# Antibody variants against a phage tail assembly chaperone

The target is the tail assembly chaperone from Emilbogenvirinae.

Target sequence: MGTSFESLVSRAQKRNKGKNRKPFVLEIQDDDPITIAYPDAVKSMEYEAATTVREQIRILAGADYPRLMDLFRGEDISVVQILLTEMWDQWNDDSHDVPGGKEV

Starting antibody Fv, numbered sequentially along each chain: VH: EVQLVESGGGLVQPGRSLRLSCAASGFTFRKHDMHWVRQVPGKGLEWVSGINKFGDFTGYVKSVKGRFTISRDNAKNSLYLQMNSLRAEDTALYYCVKGINPKDPEEDGFSWGQGTLVTVSS VL: DIQMTQSPSTLSASVGDRVTITCRASQSISRRLAWYQQKPGKAPKFLIYKASKLQRGTPSRFSGSGDGTEFSLTISSLQPDDFATYYCLEYLGLLWTFGQGTKVEIK

A model of the two together, with the target as the first chain:
Amino acid sequence: MGTSFESLVSRAQKRNKGKNRKPFVLEIQDDDPITIAYPDAVKSMEYEAATTVREQIRILAGADYPRLMDLFRGEDISVVQILLTEMWDQWNDDSHDVPGGKEV
Amino acid sequence: EVQLVESGGGLVQPGRSLRLSCAASGFTFRKHDMHWVRQVPGKGLEWVSGINKFGDFTGYVKSVKGRFTISRDNAKNSLYLQMNSLRAEDTALYYCVKGINPKDPEEDGFSWGQGTLVTVSS
Amino acid sequence: DIQMTQSPSTLSASVGDRVTITCRASQSISRRLAWYQQKPGKAPKFLIYKASKLQRGTPSRFSGSGDGTEFSLTISSLQPDDFATYYCLEYLGLLWTFGQGTKVEIK
Repeated sequence: MGTSFESLVSRAQKRNKGKNRKPFVLEIQDDDPITIAYPDAVKSMEYEAATTVREQIRILAGADYPRLMDLFRGEDISVVQILLTEMWDQWNDDSHDVPGGKEV
Repeated sequence: EVQLVESGGGLVQPGRSLRLSCAASGFTFRKHDMHWVRQVPGKGLEWVSGINKFGDFTGYVKSVKGRFTISRDNAKNSLYLQMNSLRAEDTALYYCVKGINPKDPEEDGFSWGQGTLVTVSS
Repeated sequence: DIQMTQSPSTLSASVGDRVTITCRASQSISRRLAWYQQKPGKAPKFLIYKASKLQRGTPSRFSGSGDGTEFSLTISSLQPDDFATYYCLEYLGLLWTFGQGTKVEIK
């Protein structure tokens, strides 16, 4: 007797139904946007093991990390904190099909 | 159940120091930003200081910057406020506050302790 | 620094009234606004976070709305237990700013 991996995936997908797990898009004036994908299981475990904010940003941003660091140069650290909060707010947003709102 | 227990308040003379502590339980302390908030009786709330979950970023209200130091020990589930060069205007009830962790949507929102009184008087 | 302005400063109302308190931010704070209730001699009681999400234990007569710079707290039918001072809090980053409070008094 055992639990199938496919069953675990299916049960997880049901639990997360309705969440906004689309990539987070950071619009940049007069430049291409930066798109940050929702972290998969491995990246999520790495994110939870991180010991600094910089490490968390690196894990999420991946190949866009250098470009993102250049954008932060000269900015207050609160910009980084706000970005992290906005990404997780999107990915945890449990929006339902309710006219005129995301909040119930 | 989230519990935050402040201690270390008391009566002190201006120019002296106090160290406040907050013992946390009932949640995963290392996953939350933590804050100190104070209130003069009969007046509004004032944010004093905050520290992120890693302890690698801190913030202070202008009136305490350079005098107060926030710190945390995630192994002991404890938050601290070292208050140096105390002034009469620092007299207040000091609350320990648990912030919201945006990654964990099942958190119980903000939580407060009952406060510890600091009186700075000659 | 972000400035938070509540209105009114004092509000007189009767049991059963619909009460609305507003809070304005000097710049956009997205939905990072919380509402607290406080009674004399007691610790603040957290009511709403993310502008509109009720904290566990908050009665359903409380509701919040707003996004950006304008926010409101509504009590649909004021109860005797609701006479208190209400504060908004912006928590966009690690540095927080409280509103000055709105005292809800019995008429």

All structures and outcomes here are computed predictions, untested by experiment.

## The heavy-chain loops CDR-H2 and CDR-H3

What happens when the starting design takes heavy-chain Phe57 to Val and Lys103 to Asn?

Result: Predicted affinity falls. In the starting design, which remains the baseline, Phe57 rests on target Ile77. Lys103 lies against target Tyr47 and Trp88, forms a salt bridge with Glu48 and hydrogen-bonds through its backbone to Asn92. Shorter side chains may not reach as far, but the variant cannot be placed reliably.

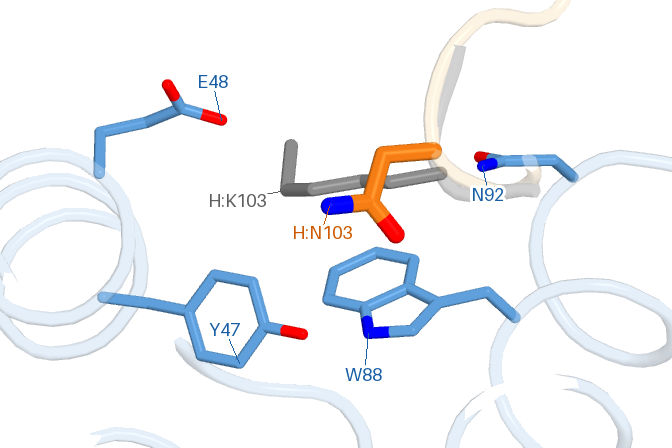
Heavy-chain Lys103 to Asn beside target Tyr47, Glu48, Trp88 and Asn92, with the old side chain gray, the new one orange and target residues blue. Here and below, any dashes link polar atoms that lie close in one sampled model; the description keeps to bonds found in a majority of the models.

How does heavy-chain Asp56 to Pro fare together with Pro102 to Leu?

Result: The variant scores below the baseline. Asp56 originally hydrogen-bonds to the backbone of target Val53, and the backbone of Pro102 bonds to target Asn92. A proline side chain cannot replace aspartate's bond, although the new pose is too uncertain to show the cause.

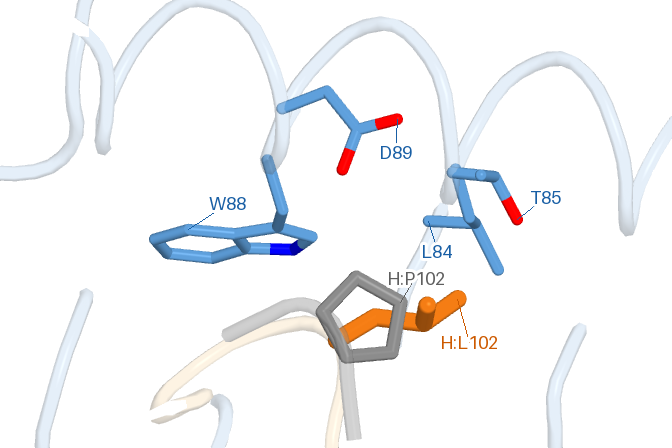
Heavy-chain Pro102 to Leu near target Leu84, Thr85, Trp88 and Asp89.

What if heavy-chain Pro102 to Leu is paired with Phe54 to Gly?

Result: Predicted affinity decreases. In the baseline, the Phe54 ring touches target Ala50, Thr51, Thr52, Val53 and Gln56. Glycine has no side chain to cover that patch, a plausible cost, but no dependable pose emerges to confirm it.

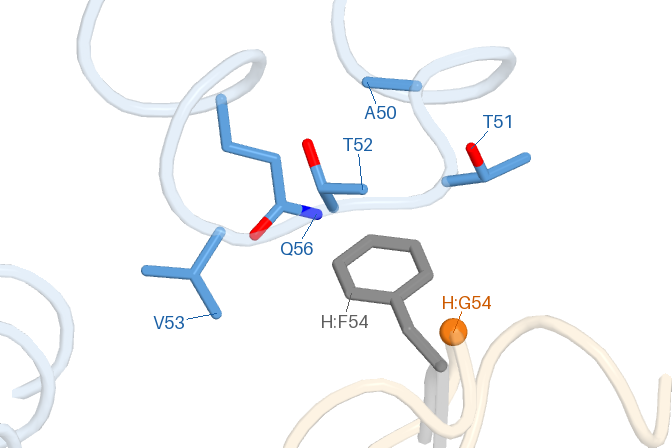
Heavy-chain Phe54 to Gly beside target Ala50 through Val53 and Gln56.

What follows from heavy-chain Asp56 to Phe and Pro105 to Asn?

Result: The pair comes out behind in the prediction. Phenylalanine cannot accept the hydrogen bond from target Val53, and asparagine replaces a rigid ring that sits against target Asn92. Either could matter, and the new contacts are unresolved.

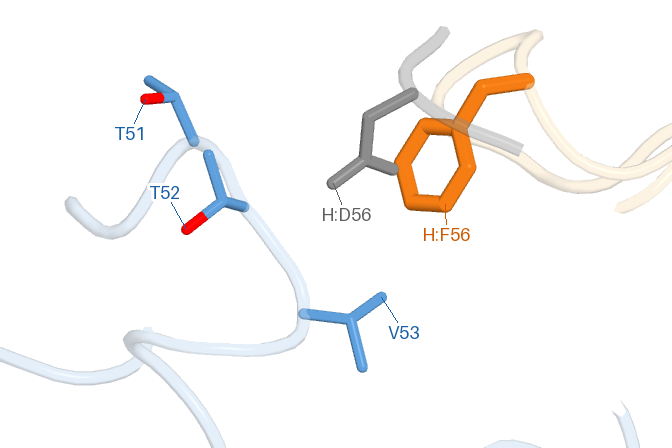
Heavy-chain Asp56 to Phe next to target Thr51, Thr52 and Val53.

Where does heavy-chain Phe54 to Gly with Pro105 to Ile stand?

Result: It scores below the baseline, still the starting design. The rings facing the target's Ala50 to Gln56 patch and Asn92 are both removed, and the binding geometry is uncertain. Both variants with Gly54 lose ground, suggesting that the phenylalanine matters, though neither isolates it.

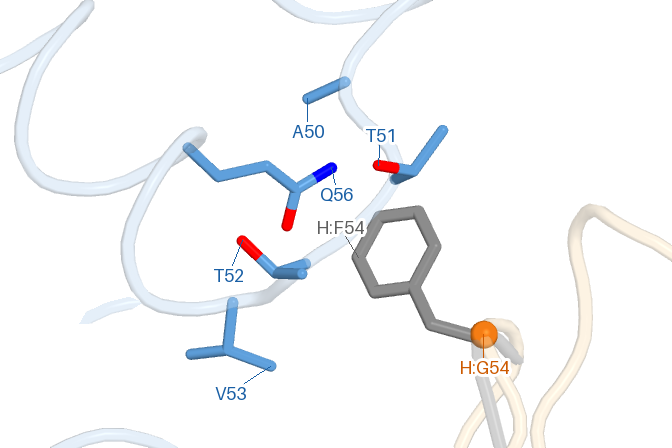
Heavy-chain Phe54 to Gly, with the variant laid onto the earlier design's pose, near target Ala50 through Val53 and Gln56.

## Around the target's Trp88 helix

What is the effect of heavy-chain Lys103 to Pro with light-chain Gly93 to Thr?

Result: Predicted affinity rises, and this variant becomes the baseline. Pro103 gives up the salt bridge to target Glu48 but keeps the contacts with Tyr47 and Trp88 and the backbone bond to Asn92. Neighboring heavy-chain Pro102 loses its own bond to that asparagine. In CDR-L3, Thr93 meets target Gln81 and Ile82, where glycine has no lasting contact. The added packing, a stiffer CDR-H3, or both may outweigh the lost polar interactions.

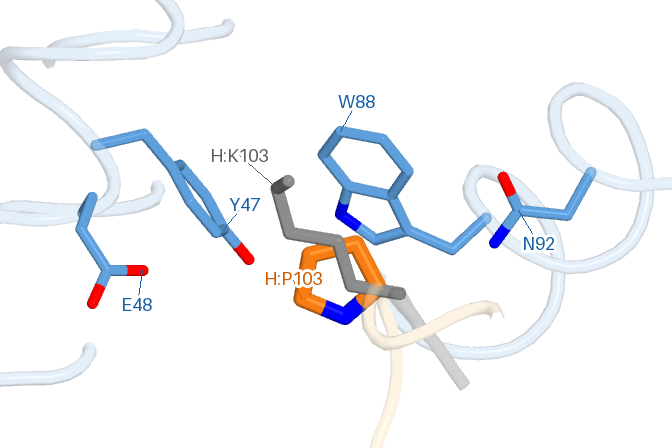
Heavy-chain Lys103 to Pro among target Tyr47, Glu48, Trp88 and Asn92.

How do heavy-chain Lys53 to Gly and light-chain Arg31 to Glu compare with this baseline?

Result: They come out behind in the prediction. Lys53 only grazes target Gln56, a touch that glycine loses, and light-chain position 31 has no stable contact in either form. Heavy-chain Pro102 also loses its packing against target Trp88, so the effect may be indirect.

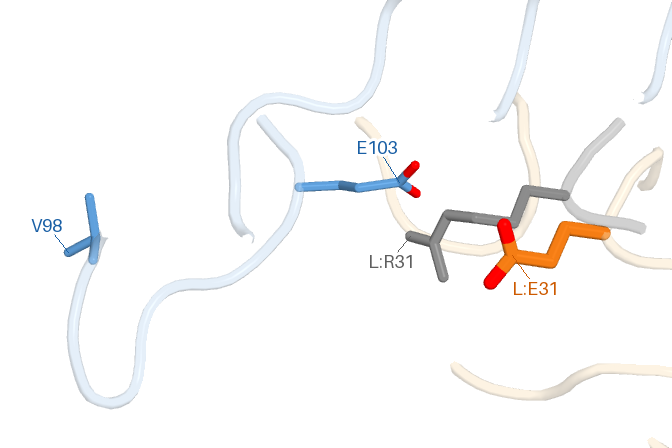
Light-chain Arg31 to Glu, shown with target Val98 and Glu103.

What does heavy-chain Asn52 to Gly do alongside Pro102 to Leu?

Result: Predicted affinity increases, and both mutations are kept. Pro102 reaches only target Trp88, whereas Leu102 spans Leu84, Thr85 and Trp88, a largely nonpolar helix face that probably suits a longer hydrophobic side chain. Gly52 gives up only a faint touch on target Val53. Elsewhere, heavy-chain Pro105 gains contact with target Asn92 and the light-chain Leu92 backbone bonds to target Thr85, while light-chain Lys50 loses its salt bridge to target Asp89. The earlier setbacks with Leu102 may therefore reflect its partner mutations or the different baseline.

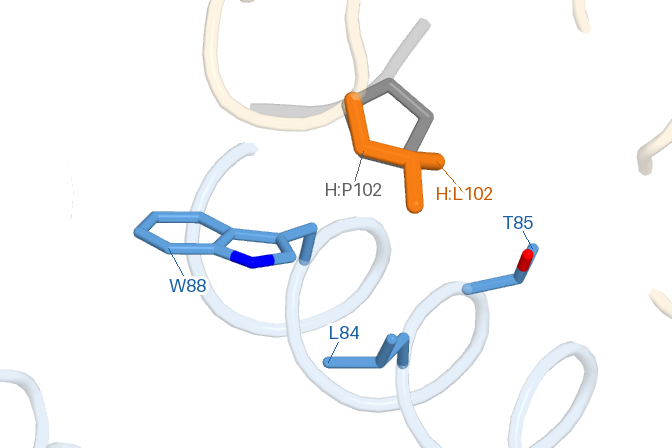
Heavy-chain Pro102 to Leu beside target Leu84, Thr85 and Trp88.

What comes of heavy-chain Pro103 to Ser plus light-chain Leu92 to Gly?

Result: The variant scores below the baseline. Ser103 hydrogen-bonds to target Glu48 and still touches Trp88, but loses Tyr47 and the backbone bond to Asn92. Gly92 retains its backbone bond to target Thr85 without leucine's packing against Ile82 and Thr85. The new hydrogen bond apparently cannot repay these losses.

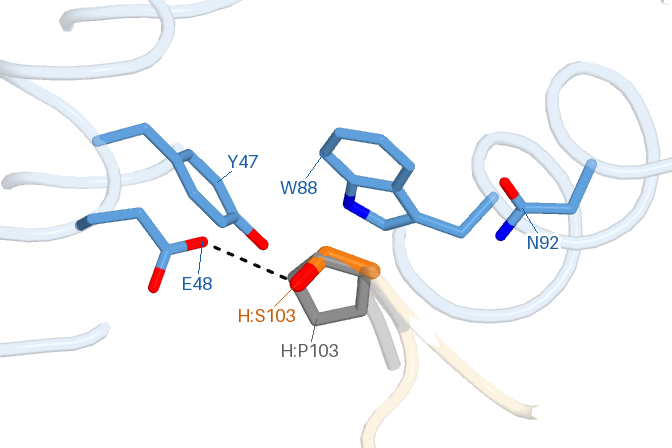
Heavy-chain Pro103 to Ser with target Tyr47, Glu48, Trp88 and Asn92.

## CDR-H2 and the rim of the interface

How does the design respond to heavy-chain Lys53 to Gln and Asp56 to Glu?

Result: It comes out ahead in the prediction and becomes the baseline. Glu56 preserves the hydrogen bond to the target Val53 backbone and, being one carbon longer, also lies against Thr52 and Val53. Gln53 merely brushes target Gln56, as lysine does. The contacts point toward Glu56, but removing the lysine's charge could also contribute.

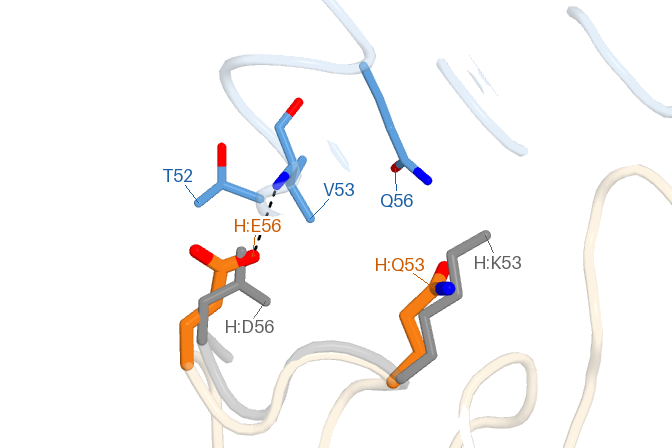
Heavy-chain Asp56 to Glu and Lys53 to Gln near target Thr52, Val53 and Gln56.

What about heavy-chain Glu107 to Arg with light-chain Gln55 to Gly?

Result: Predicted affinity falls. Neither position, in CDR-H3 and CDR-L2 respectively, holds a steady contact with the target before or after, so the contacts leave this outcome unexplained.

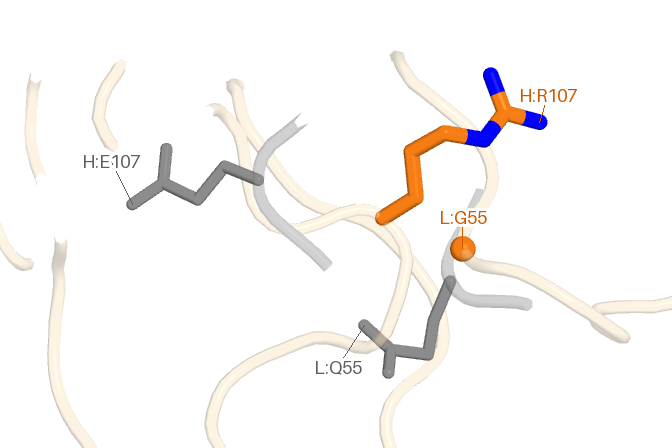
Heavy-chain Glu107 to Arg and light-chain Gln55 to Gly, with the old binder laid onto the new pose and no target residue close enough to draw.

And if heavy-chain Glu107 to Arg accompanies light-chain Arg32 to Ser?

Result: Predicted affinity is about unchanged, and the baseline stays. Arg107 again makes no persistent contact. In CDR-L1, Arg32 leans on target Thr85 and forms a salt bridge with Asp89, while serine hardly reaches either. Light-chain Lys50 now touches target Asp89 and bonds to its backbone, and heavy-chain Arg30 bonds to the target Glu48 backbone. These gains may compensate, even though heavy-chain Glu56 and Pro105 lose their packing against target Val53 and Asn92, respectively.

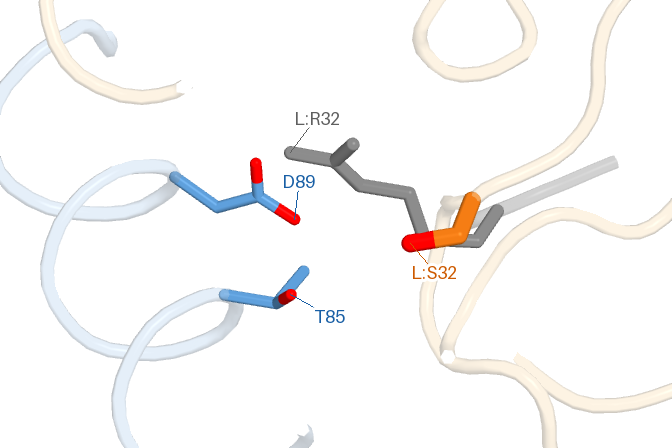
Light-chain Arg32 to Ser next to target Thr85 and Asp89.

## The patches at target Trp88 and Val53

What happens with heavy-chain Arg30 to Gly and Leu102 to Ile?

Result: Predicted affinity decreases. Ile102 keeps target Trp88 but loses Leu84 and Thr85. Isoleucine is as large as leucine but branches nearer the backbone, so shape seems to matter here. Gly30, in CDR-H1, also drops a marginal contact with target Glu48 and may share the cost.

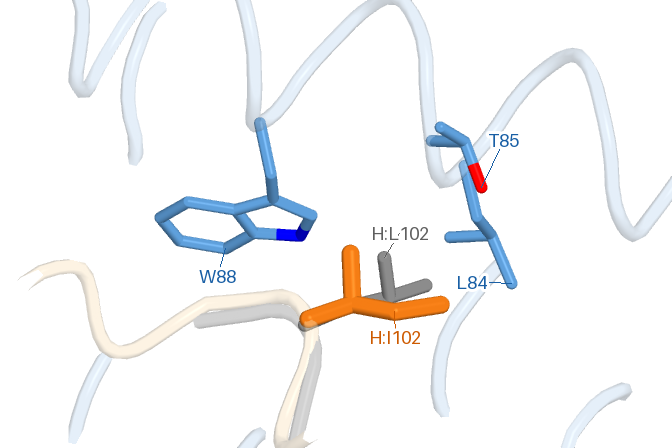
Heavy-chain Leu102 to Ile beside target Leu84, Thr85 and Trp88.

How does a variant with heavy-chain Gln53 to Leu and Pro103 to Asp fare?

Result: It scores far below the baseline. Asp103 still touches target Trp88, but loses Tyr47 and the bond to Asn92 and brings a negative charge close to Glu48. Repulsion on top of lost contacts is a likely explanation. Leu53 only skims target Gln56, like glutamine, although nearby heavy-chain Glu56 stops packing against target Val53.

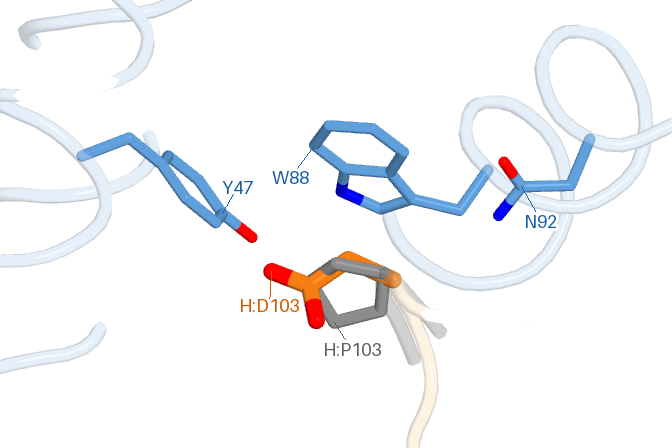
Heavy-chain Pro103 to Asp with target Tyr47, Trp88 and Asn92.

What is the effect of heavy-chain Phe54 to Val with light-chain Leu94 to Val?

Result: Predicted affinity falls sharply. Of the whole patch under the phenylalanine ring, Val54 reaches only target Thr51. Light-chain position 94 keeps its backbone bond to target Gln81, and heavy-chain Phe57 gains a contact with that same glutamine. Losing the ring is the likelier cause, in keeping with both Gly54 variants.

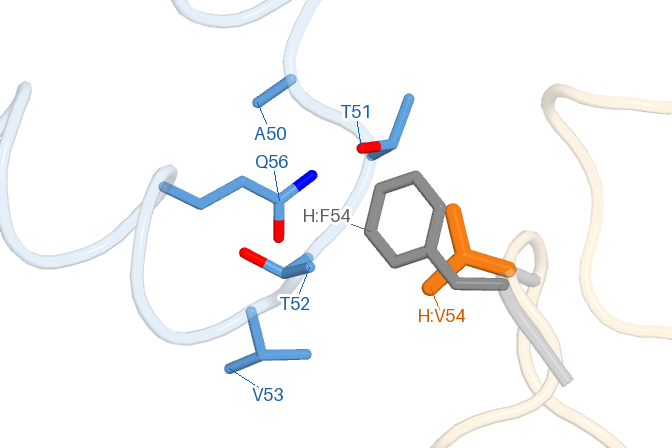
Heavy-chain Phe54 to Val beside target Ala50 through Val53 and Gln56.

## The whole interface

The best design scores far above the start and has a confidently predicted interface. It carries heavy-chain Asn52 to Gly, Lys53 to Gln, Asp56 to Glu, Pro102 to Leu and Lys103 to Pro, plus light-chain Gly93 to Thr.

Final sequence: VH: EVQLVESGGGLVQPGRSLRLSCAASGFTFRKHDMHWVRQVPGKGLEWVSGIGQFGEFTGYVKSVKGRFTISRDNAKNSLYLQMNSLRAEDTALYYCVKGINLPDPEEDGFSWGQGTLVTVSS VL: DIQMTQSPSTLSASVGDRVTITCRASQSISRRLAWYQQKPGKAPKFLIYKASKLQRGTPSRFSGSGDGTEFSLTISSLQPDDFATYYCLEYLTLLWTFGQGTKVEIK

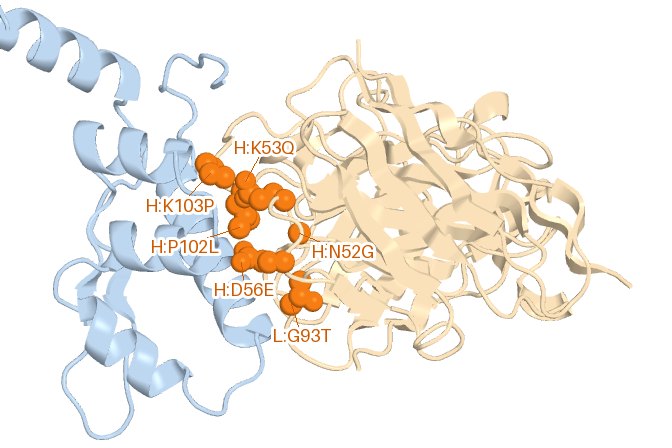
The final complex, with the target pale blue, the binder pale orange and side chains that differ from the start as orange spheres.

The predictions favor close packing on two target surfaces, although each residue's share is inferred from paired mutations. The patch from target Ala50 to Gln56 suits a broad aromatic ring at heavy-chain position 54 and, at 56, a hydrogen-bond acceptor long enough to pack as well, such as glutamate. Heavy-chain Phe57 bridges target Val53 and Ile77.

Around the target's Trp88 helix, the predictions favor heavy-chain Leu102, Pro103 and Pro105, with light-chain Leu92 and Thr93 covering target Gln81, Ile82 and Thr85. Polar contacts border this core: heavy-chain Lys31 pairs with target Glu48, light-chain Ser30 with target Glu86, and light-chain Arg32 and Lys50 with target Asp89 in the final model, though Arg32 appears replaceable.

The changes to avoid, according to the predictions, are shrinking heavy-chain Phe54 or light-chain Leu92, branching near the backbone at heavy-chain position 102, and placing a small polar side chain at heavy-chain position 103, above all an acidic one beside target Glu48.